Shaping a minibinder against kinesin light chain

A phenylalanine flanked by leucine and methionine side chains marks a greasy patch on the helices of kinesin light chain, with asparagines and tyrosines nearby. The target comes from Anthozoa, and the sequence may cover just one domain.

Target sequence: MSYNKLGLFHKQLGDLKQAKDFHERALDVRLKKLGPKHVSVAMPYNNLALIHEQLGDLKQAKHFHERALDVKLKKLGREHLDVAMSHNNLGLVHRQLGDLKQAKDCHEQALAVQLKKLGPEHLFVAMSYNNLGLVHEQLGLVHSRLDDLKQAKDCNERTLDVCLKVLGSEHVYVADTYKNLGAVYNYLGLIQEAIQCYDHALAIYVKNVGLEDDQVREIRSGFAFSATAGKRENK

The starting binder, with 70 residues and three helices: MEEKLERFIDFLEEFFEKYELGFPDSLFELYGEEVLEELESADEEDIEKIAKRFFIRYLLHIYTGNPKKY

Computed backbone of the complex, before any changes:
């Protein structure tokens, strides 16, 4: 089993380097022909950013996402949904870099556009709440702030509510949302609520991906944390 | 197969256009083989449903930032 994962990892790394080379050549052609501010350069900037994220080059990913955002802002305007997508992409990179205030600001900008254009029950809004929930969770853990953990709970609960309506109760993304909510309940000391969330997530994952998946292992770790936190709480 | 693929792309373009999004090169980089496998056995009436499922998978991948099995 582990040898198959090593082989898949090596293949994926080779494919990423080939994809990087292709998109660098596409960018170079468009820069020479059209200039750095033409709207058509936003797509190769975005593609290079995503590849650099997968390669772990987070500062380069940020750079390319910033270039894509700059082009989209100038050509499409602040309230365009494609600009909101670039704000989301930067927010994800900022969170991975540990720039949690910038990540929060980025996801709030994406959310504001999506709420205005699509309404509160749309999947894009749910995905932005999911990302804000993760940012608030990390803020709460890094700074030991209960208010940030409560905001993470509220964001994750909003994500779950919308995703149940839009995707259905058996969708794997709903399971992801239950898992994230369970983790936040654990950090808040809401142990029974955490266990119930992990039970929901586990049932969906087992049905869709089987008992040996990495996400099932993560849920088992969440159950172990709940047992340990419960003992500390009783003391 | 070419006719099914053209219909699949037409539906995807409609979904991305509805949300003011550019059609992404990376969708076929991520899912191209899987798309072809599903279209090979698909009936004509299933092509829109298949396109919507890949549209949602792509959005979930990009907007959440982590590749996950969906």
């Amino acid at each position: 089993m582990s040898y198959n994962k090593l082989g898949l990892f090596h293949k994926q790394l080779g494919d990423l380097k080939q994809a990087k080379d292709f998109h660098e050549r596409a960018l170079d052609v468009r820069l020479k022909k059209l200039g750095p501010k033409h709207v058509s350069v936003a797509m190769p900037y975005n593609n290079l950013a995503l590849i650099h994220e997968q390669l772990g080059d987070l500062k380069q990913a940020k750079h390319f996402h910033e270039r894509a955002l700059d082009v989209k802002l100038k050509k499409l305007g602040r309230e365009h949904l494609d600009v909101a997508m670039s704000h989301n992409n930067l927010g994800l990179v900022h969170r991975q870099l540990g720039d949690l205030k910038q990540a929060k600001d980025c996801h709030e900008q994406a959310l504001a556009v999506q709420l205005k254009k699509l309404g509160p029950e749309h999947l894009f809004v749910a995905m932005s709440y999911n990302n804000l929930g993760l940012v608030h969770e990390q803020l709460g853990l890094v700074h030991s702030r209960l208010d940030d953990l409560k905001q993470a709970k509220d964001c994750n609960e909003r994500t779950l509510d919308v995703c149940l309506k839009v995707l259905g109760s058996e969708h794997v993304y709903v399971a992801d949302t239950y898992k994230n909510l369970g983790a936040v309940y654990n950090y808040l000391g809401l142990i029974q609520e955490a266990i119930q969330c992990y039970d929901h997530a586990l049932a969906i994952y087992v049905k869709n991906v089987g008992l040996e998946d990495d996400q099932v292992r993560e849920i088992r770790s969440g159950f172990a944390f709940s047992a340990t936190a419960g003992k500390r709480e009783n003391k | 197969m070419e006719e099914k693929l053209e219909r699949f792309i037409d539906f995807l373009e409609e979904f991305f256009e509805k949300y003011e999004l550019g059609f992404p090169d990376s969708l076929f980089e991520l899912y191209g083989e899987e798309v072809l496998e599903e279209l090979e056995s698909a009936d004509e009436e299933d092509i829109e449903k298949i396109a919507k499922r890949f549209f949602i998978r792509y959005l979930l991948h990009i907007y959440t930032g982590n590749p996950k099995k969906y």

Nothing here is measured in a laboratory: all structures and outcomes are computed. Each round makes one or more swaps in the incumbent, the best design so far, and is compared with it.

What does S26P do in the binder's second helix, where Ser26 just brushes the target's Asn47? The design ranks worse. Proline sits more snugly against Asn47, but the binder's Glu20 loses its contacts with the target's Leu81 and its salt bridge to Lys117. The rigid ring may shift the preceding loop.

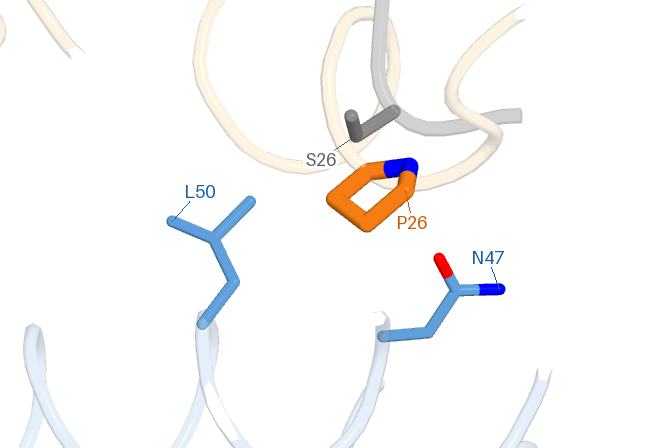
S26P beside the target's Asn47 and Leu50, with the old side chain gray, the new one orange and target residues blue. The close-ups each come from a single predicted structure, whose polar contacts are dashed; only those that persist from model to model count as bonds in the text.

How do I62V and K68P fare together? Ile62, in the third helix, rests on the target's Leu50 and Met85, while Lys68, in the tail, has no lasting contact. Predicted binding is reduced. Valine keeps Leu50 but loses Met85, Pro68 finds no partner, and the binder's Glu20 and Tyr70 lose contacts too. Either a shorter side chain or a stiffer tail could be responsible.

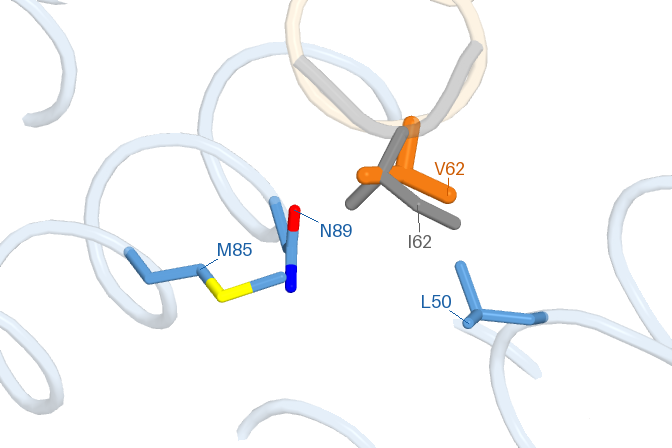
I62V with the target's Leu50, Met85 and Asn89.

What follows from T64H, at a third-helix threonine lying against the target's Tyr173? This variant ranks worse. Histidine lies against the same tyrosine, so the contacts do not explain the drop.

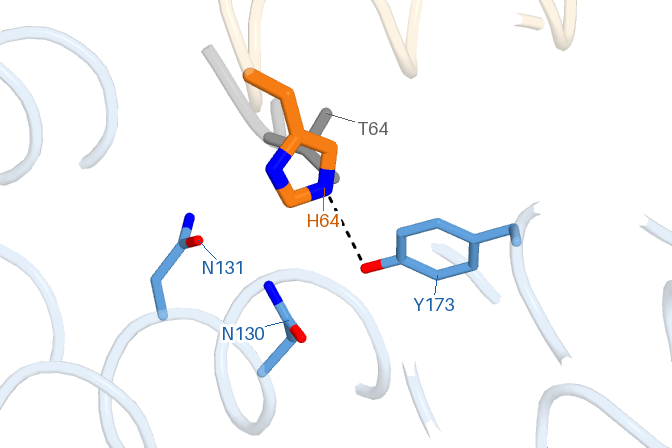
T64H with the target's Asn130, Asn131 and Tyr173.

What about L60S, K68R and K69R at once? Leu60, in the third helix, presses on the target's Met127 and Tyr173. In the tail, Lys68 is free and Lys69 forms a salt bridge with the target's Asp213. Predicted binding is sharply reduced, and the binder can no longer be placed reliably. Both arginines preserve the positive charge, so trading a hydrophobic leucine for a small polar serine is the likeliest cause, though it is not tested alone.

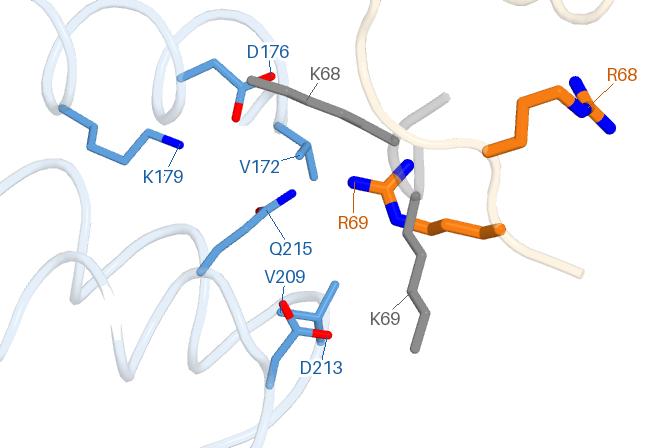
K69R and K68R, overlaid on the earlier pose, near the target's Asp176, Lys179 and Asp213.

How does the design respond to G22E and H61Y? Gly22, in the loop after the first helix, grazes the target's Met43 and Asp82, and His61, in the third helix, has no steady partner. It ranks better and becomes the incumbent. Glu22 now lies against Met43 and Tyr61 against the target's Leu50, while the binder's Ile56 picks up Leu123 and Leu167. Covering more hydrophobic surface plausibly helps, but the credit cannot be divided between the swaps.

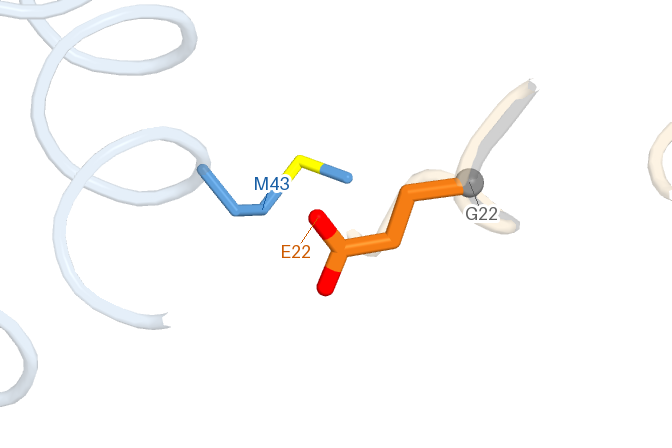
G22E beside the target's Met43.

What happens with E20K, F23Y and Y63H? In the loop, Glu20 touches the target's His80 and pairs with Lys117, and Phe23 skims Met43. Tyr63, in the third helix, contacts the target's Met85, Asn88 and Met127, with hydrogen bonds to Gln114 and, through its backbone, Asn131. The result ranks far worse, with no dependable binding pose. Lys20 could repel Lys117, and histidine may fill the space at 63 poorly, but the effects cannot be separated.

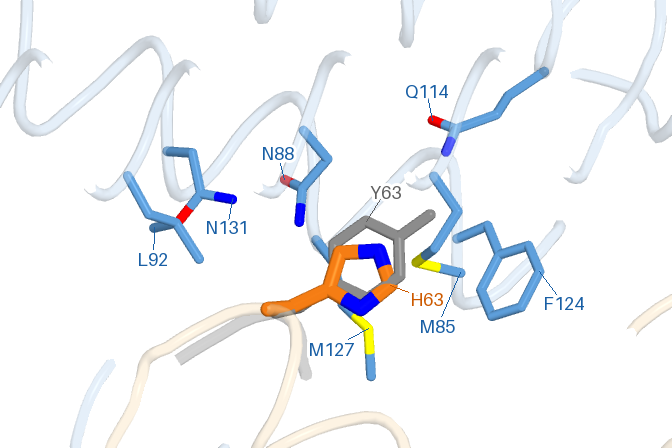
Y63H among the target's Met85, Asn88, Gln114, Met127 and Asn131.

And E20M with P24E, both in that loop? Glu20 still meets the target's His80 and Lys117, and Pro24 lightly touches Met43. Predicted binding is greatly reduced, and the placement is again uncertain. Methionine cannot form the salt bridge, and removing proline may loosen the loop. Either could matter.

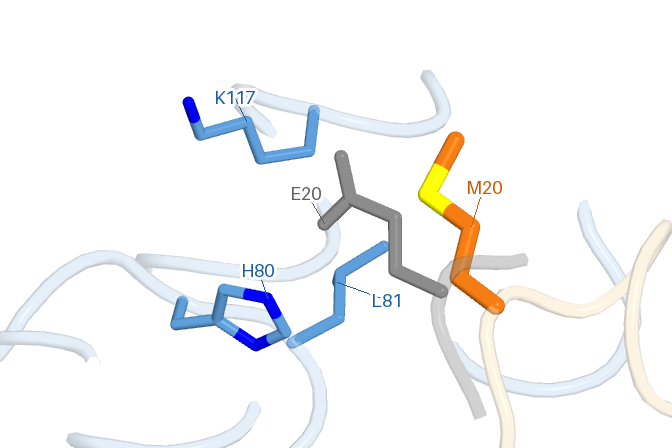
E20M near the target's His80, Leu81 and Lys117.

What is the effect of I56A, where the third helix leans on the target's Leu123 and Leu167? The design ranks far worse, and no trustworthy pose emerges. This swap stands alone, so the loss belongs to position 56. Alanine probably leaves a hollow, either against those leucines or within the binder's own fold.

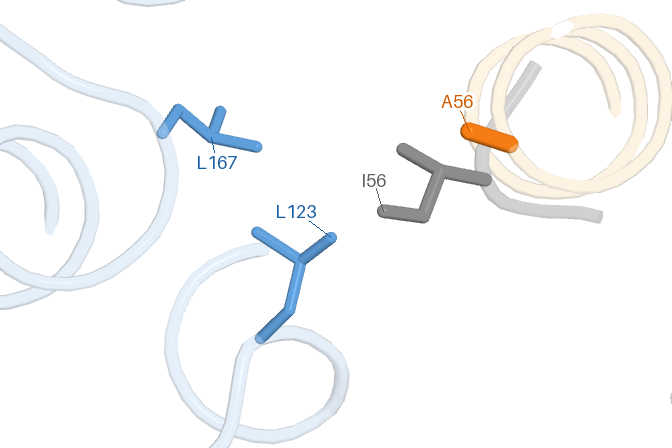
I56A with the target's Leu123 and Leu167.

How does L59M compare, one helical turn along, where Leu59 sits on the target's Phe124? Predicted binding is improved, and this becomes the incumbent. Methionine keeps Phe124, and the binder's Asp25 gains a hydrogen bond to the target's Asn47, although Ile56 and Tyr61 lose their packing contacts. A flexible, unbranched hydrophobic chain may settle more easily into this patch, but the contacts only partly explain the gain.

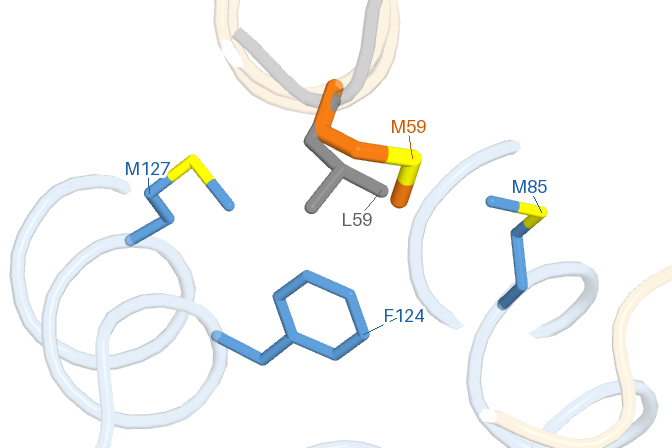
L59M with the target's Met85, Phe124 and Met127.

Does I47V matter, at a third-helix position with no lasting target contact? Predicted binding is essentially unchanged, and the incumbent stays. Valine makes no contact either, and so modest a trim away from the interface is apparently tolerated.

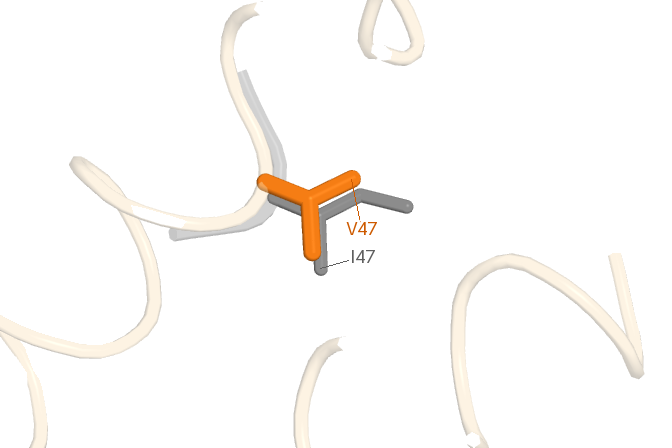
I47V, with no target residue near enough to draw.

What do S26N, I62V and Y63Q do together? Ser26 now brushes the target's Leu50. Ile62 rests on Leu50 and Met85, with a backbone hydrogen bond to Asn88, while Tyr63 touches Asn88 and Met127 and bonds to Gln114 and Asn131. The combination ranks worse. Asn26 meets the target's Asn47, and Gln63 lies on Met85 and Met127 and bonds to Asn88, but Val62 only grazes its neighbours and Glu20 loses its salt bridge. Both variants with valine at 62 have lost ground, which suggests, without proving, that isoleucine's extra reach is useful.

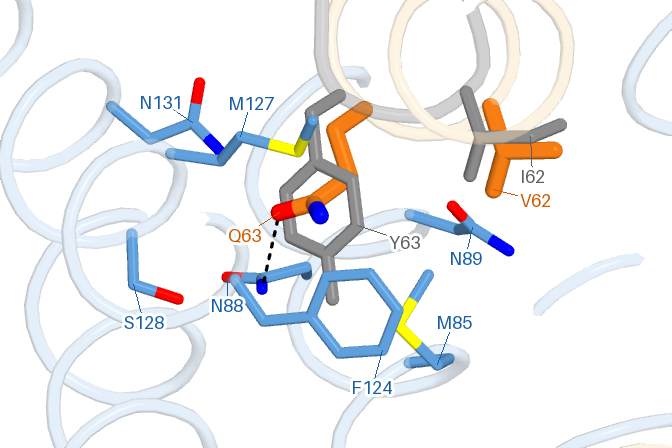
Y63Q and I62V near the target's Met85, Asn88, Asn89 and Met127.

How about I9L, F28Y and Y70A? Ile9, in the first helix, skims the target's Lys5, and Phe28, in the second, lies on Phe9. The terminal Tyr70 covers the target's Val172, Tyr173 and Asp176, hydrogen bonding to the aspartate. This ranks far worse. None of the new residues holds a steady contact, and the binder's Glu29 and Lys69 lose their links to His23 and Asp176. Giving up aromatic packing at both ends of the site is a plausible reason, with no single swap isolated.

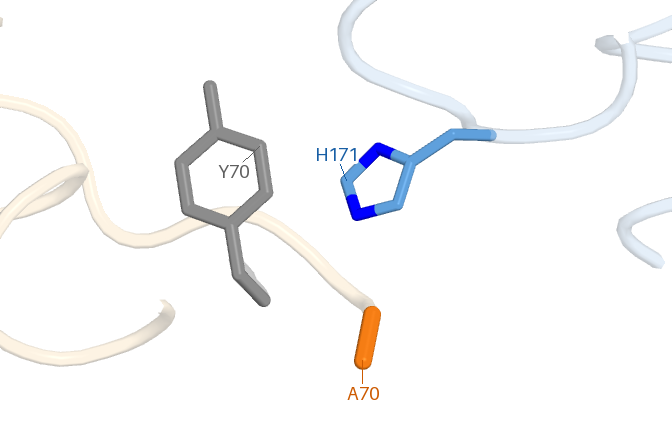
Y70A near the target's His171, with the old binder overlaid on the new pose.

What comes of D25T and E29P in the second helix? Asp25 touches the target's His23 and hydrogen bonds to Asn47, while Glu29 touches Gln12 and Ala19 and bonds to His23. Predicted binding is reduced. Thr25 reaches the target's Leu8 and bonds through its backbone to Gln12 and Asn47, and Pro29 keeps only Gln12. Neither holds His23, and the salt bridges from the binder's Glu20 to Lys117 and Lys69 to Asp176 disappear. Proline may distort the helix, or the lost polar contacts may outweigh the new ones.

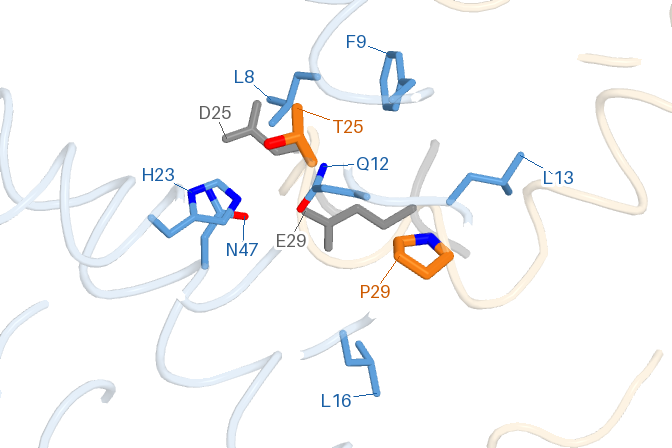
D25T and E29P near the target's Leu8, Gln12, His23 and Asn47.

Where do E33K, Y63Q and N66M lead? Glu33, in the second helix, grazes the target's Leu13, and Asn66, in the tail, has no steady partner. Tyr63 touches the target's Asn88 and Met127 and bonds to Gln114 and Asn131. The design ranks better and takes over as the incumbent, even though Glu20 loses its salt bridge and Ile62 its contact with Met85.

Lys33 still only grazes Leu13. Gln63 lies on Met85 and Met127 and hydrogen bonds to Asn88, Asn89 and the Met85 backbone, keeping its own backbone bond to Asn131. Met66 spreads over the target's Val172, Tyr173 and Asp176. An amide, able to donate and accept hydrogen bonds, should suit these asparagines, and methionine adds hydrophobic cover. Yet Y63Q also appears in a variant that ranks worse, so its value may depend on the accompanying swaps.

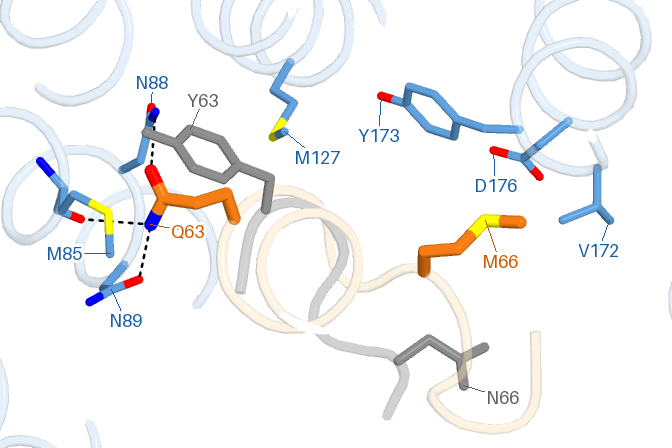
Y63Q and N66M with the target's Met85, Asn88, Asn89, Met127, Val172, Tyr173 and Asp176.

What does M59Q do, now that Met59 nestles among the target's Met85, Phe124 and Met127? Predicted binding is severely reduced, and the binder has no reliable placement. Glutamine is about as long as methionine, so polarity is the probable cause: this patch accepts leucine or methionine but offers an amide little to bond with.

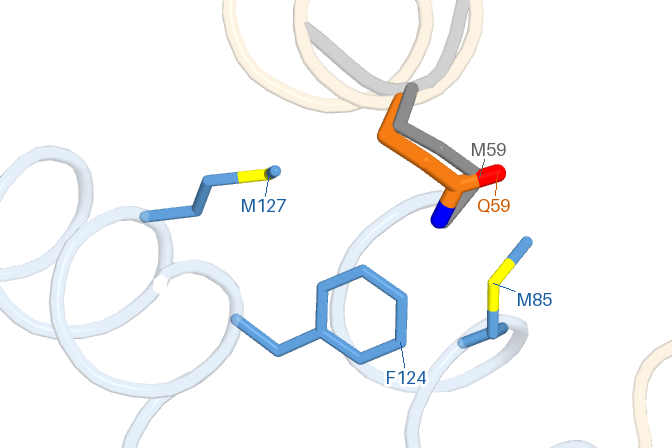
M59Q, overlaid on the earlier pose, with the target's Met85, Phe124 and Met127.

The best design overall carries G22E, E33K, L59M, H61Y, Y63Q and N66M. It ranks far better than the start, and its interface is predicted with confidence.

Its sequence: MEEKLERFIDFLEEFFEKYELEFPDSLFELYGKEVLEELESADEEDIEKIAKRFFIRYMLYIQTGMPKKY

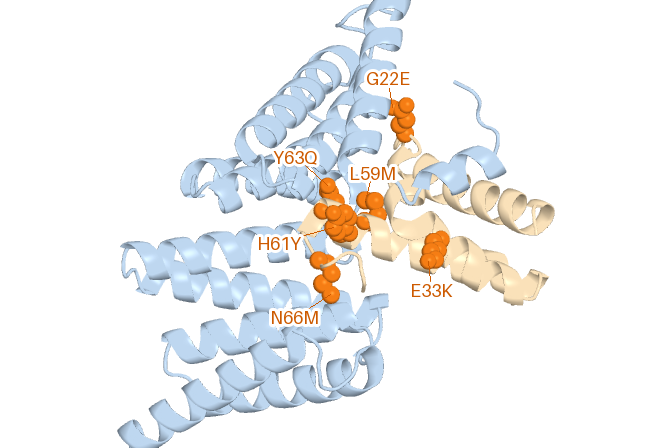
The final complex, with the target pale blue, the binder pale orange and side chains that differ from the start as orange spheres.

The predictions favor a hydrophobic face on the binder's third helix. Single swaps give the firmest evidence: methionine at 59 against the target's Met85, Phe124 and Met127, isoleucine over alanine at 56 beside Leu123 and Leu167, and threonine over histidine at 64 beside Tyr173. Combined swaps more tentatively support Leu60 on the target's Met127 and Tyr173, Ile62 on Leu50, and Gln63 reaching Asn88 and Asn89.

Around that core, the modelled interface uses the binder's Met66 and Tyr70 near the target's Val172, Tyr19 and Leu21 near Leu81, Glu22 on Met43, and Phe28 on Phe9. The binder's acidic Asp25 and Glu29 bond to Asn47 and His23, and its Lys69 pairs with Asp213. Above all, the predictions favor avoiding small or polar replacements for the third helix's hydrophobic residues, along with prolines in the second helix and, less certainly, changes to Glu20 or loss of the terminal aromatic ring.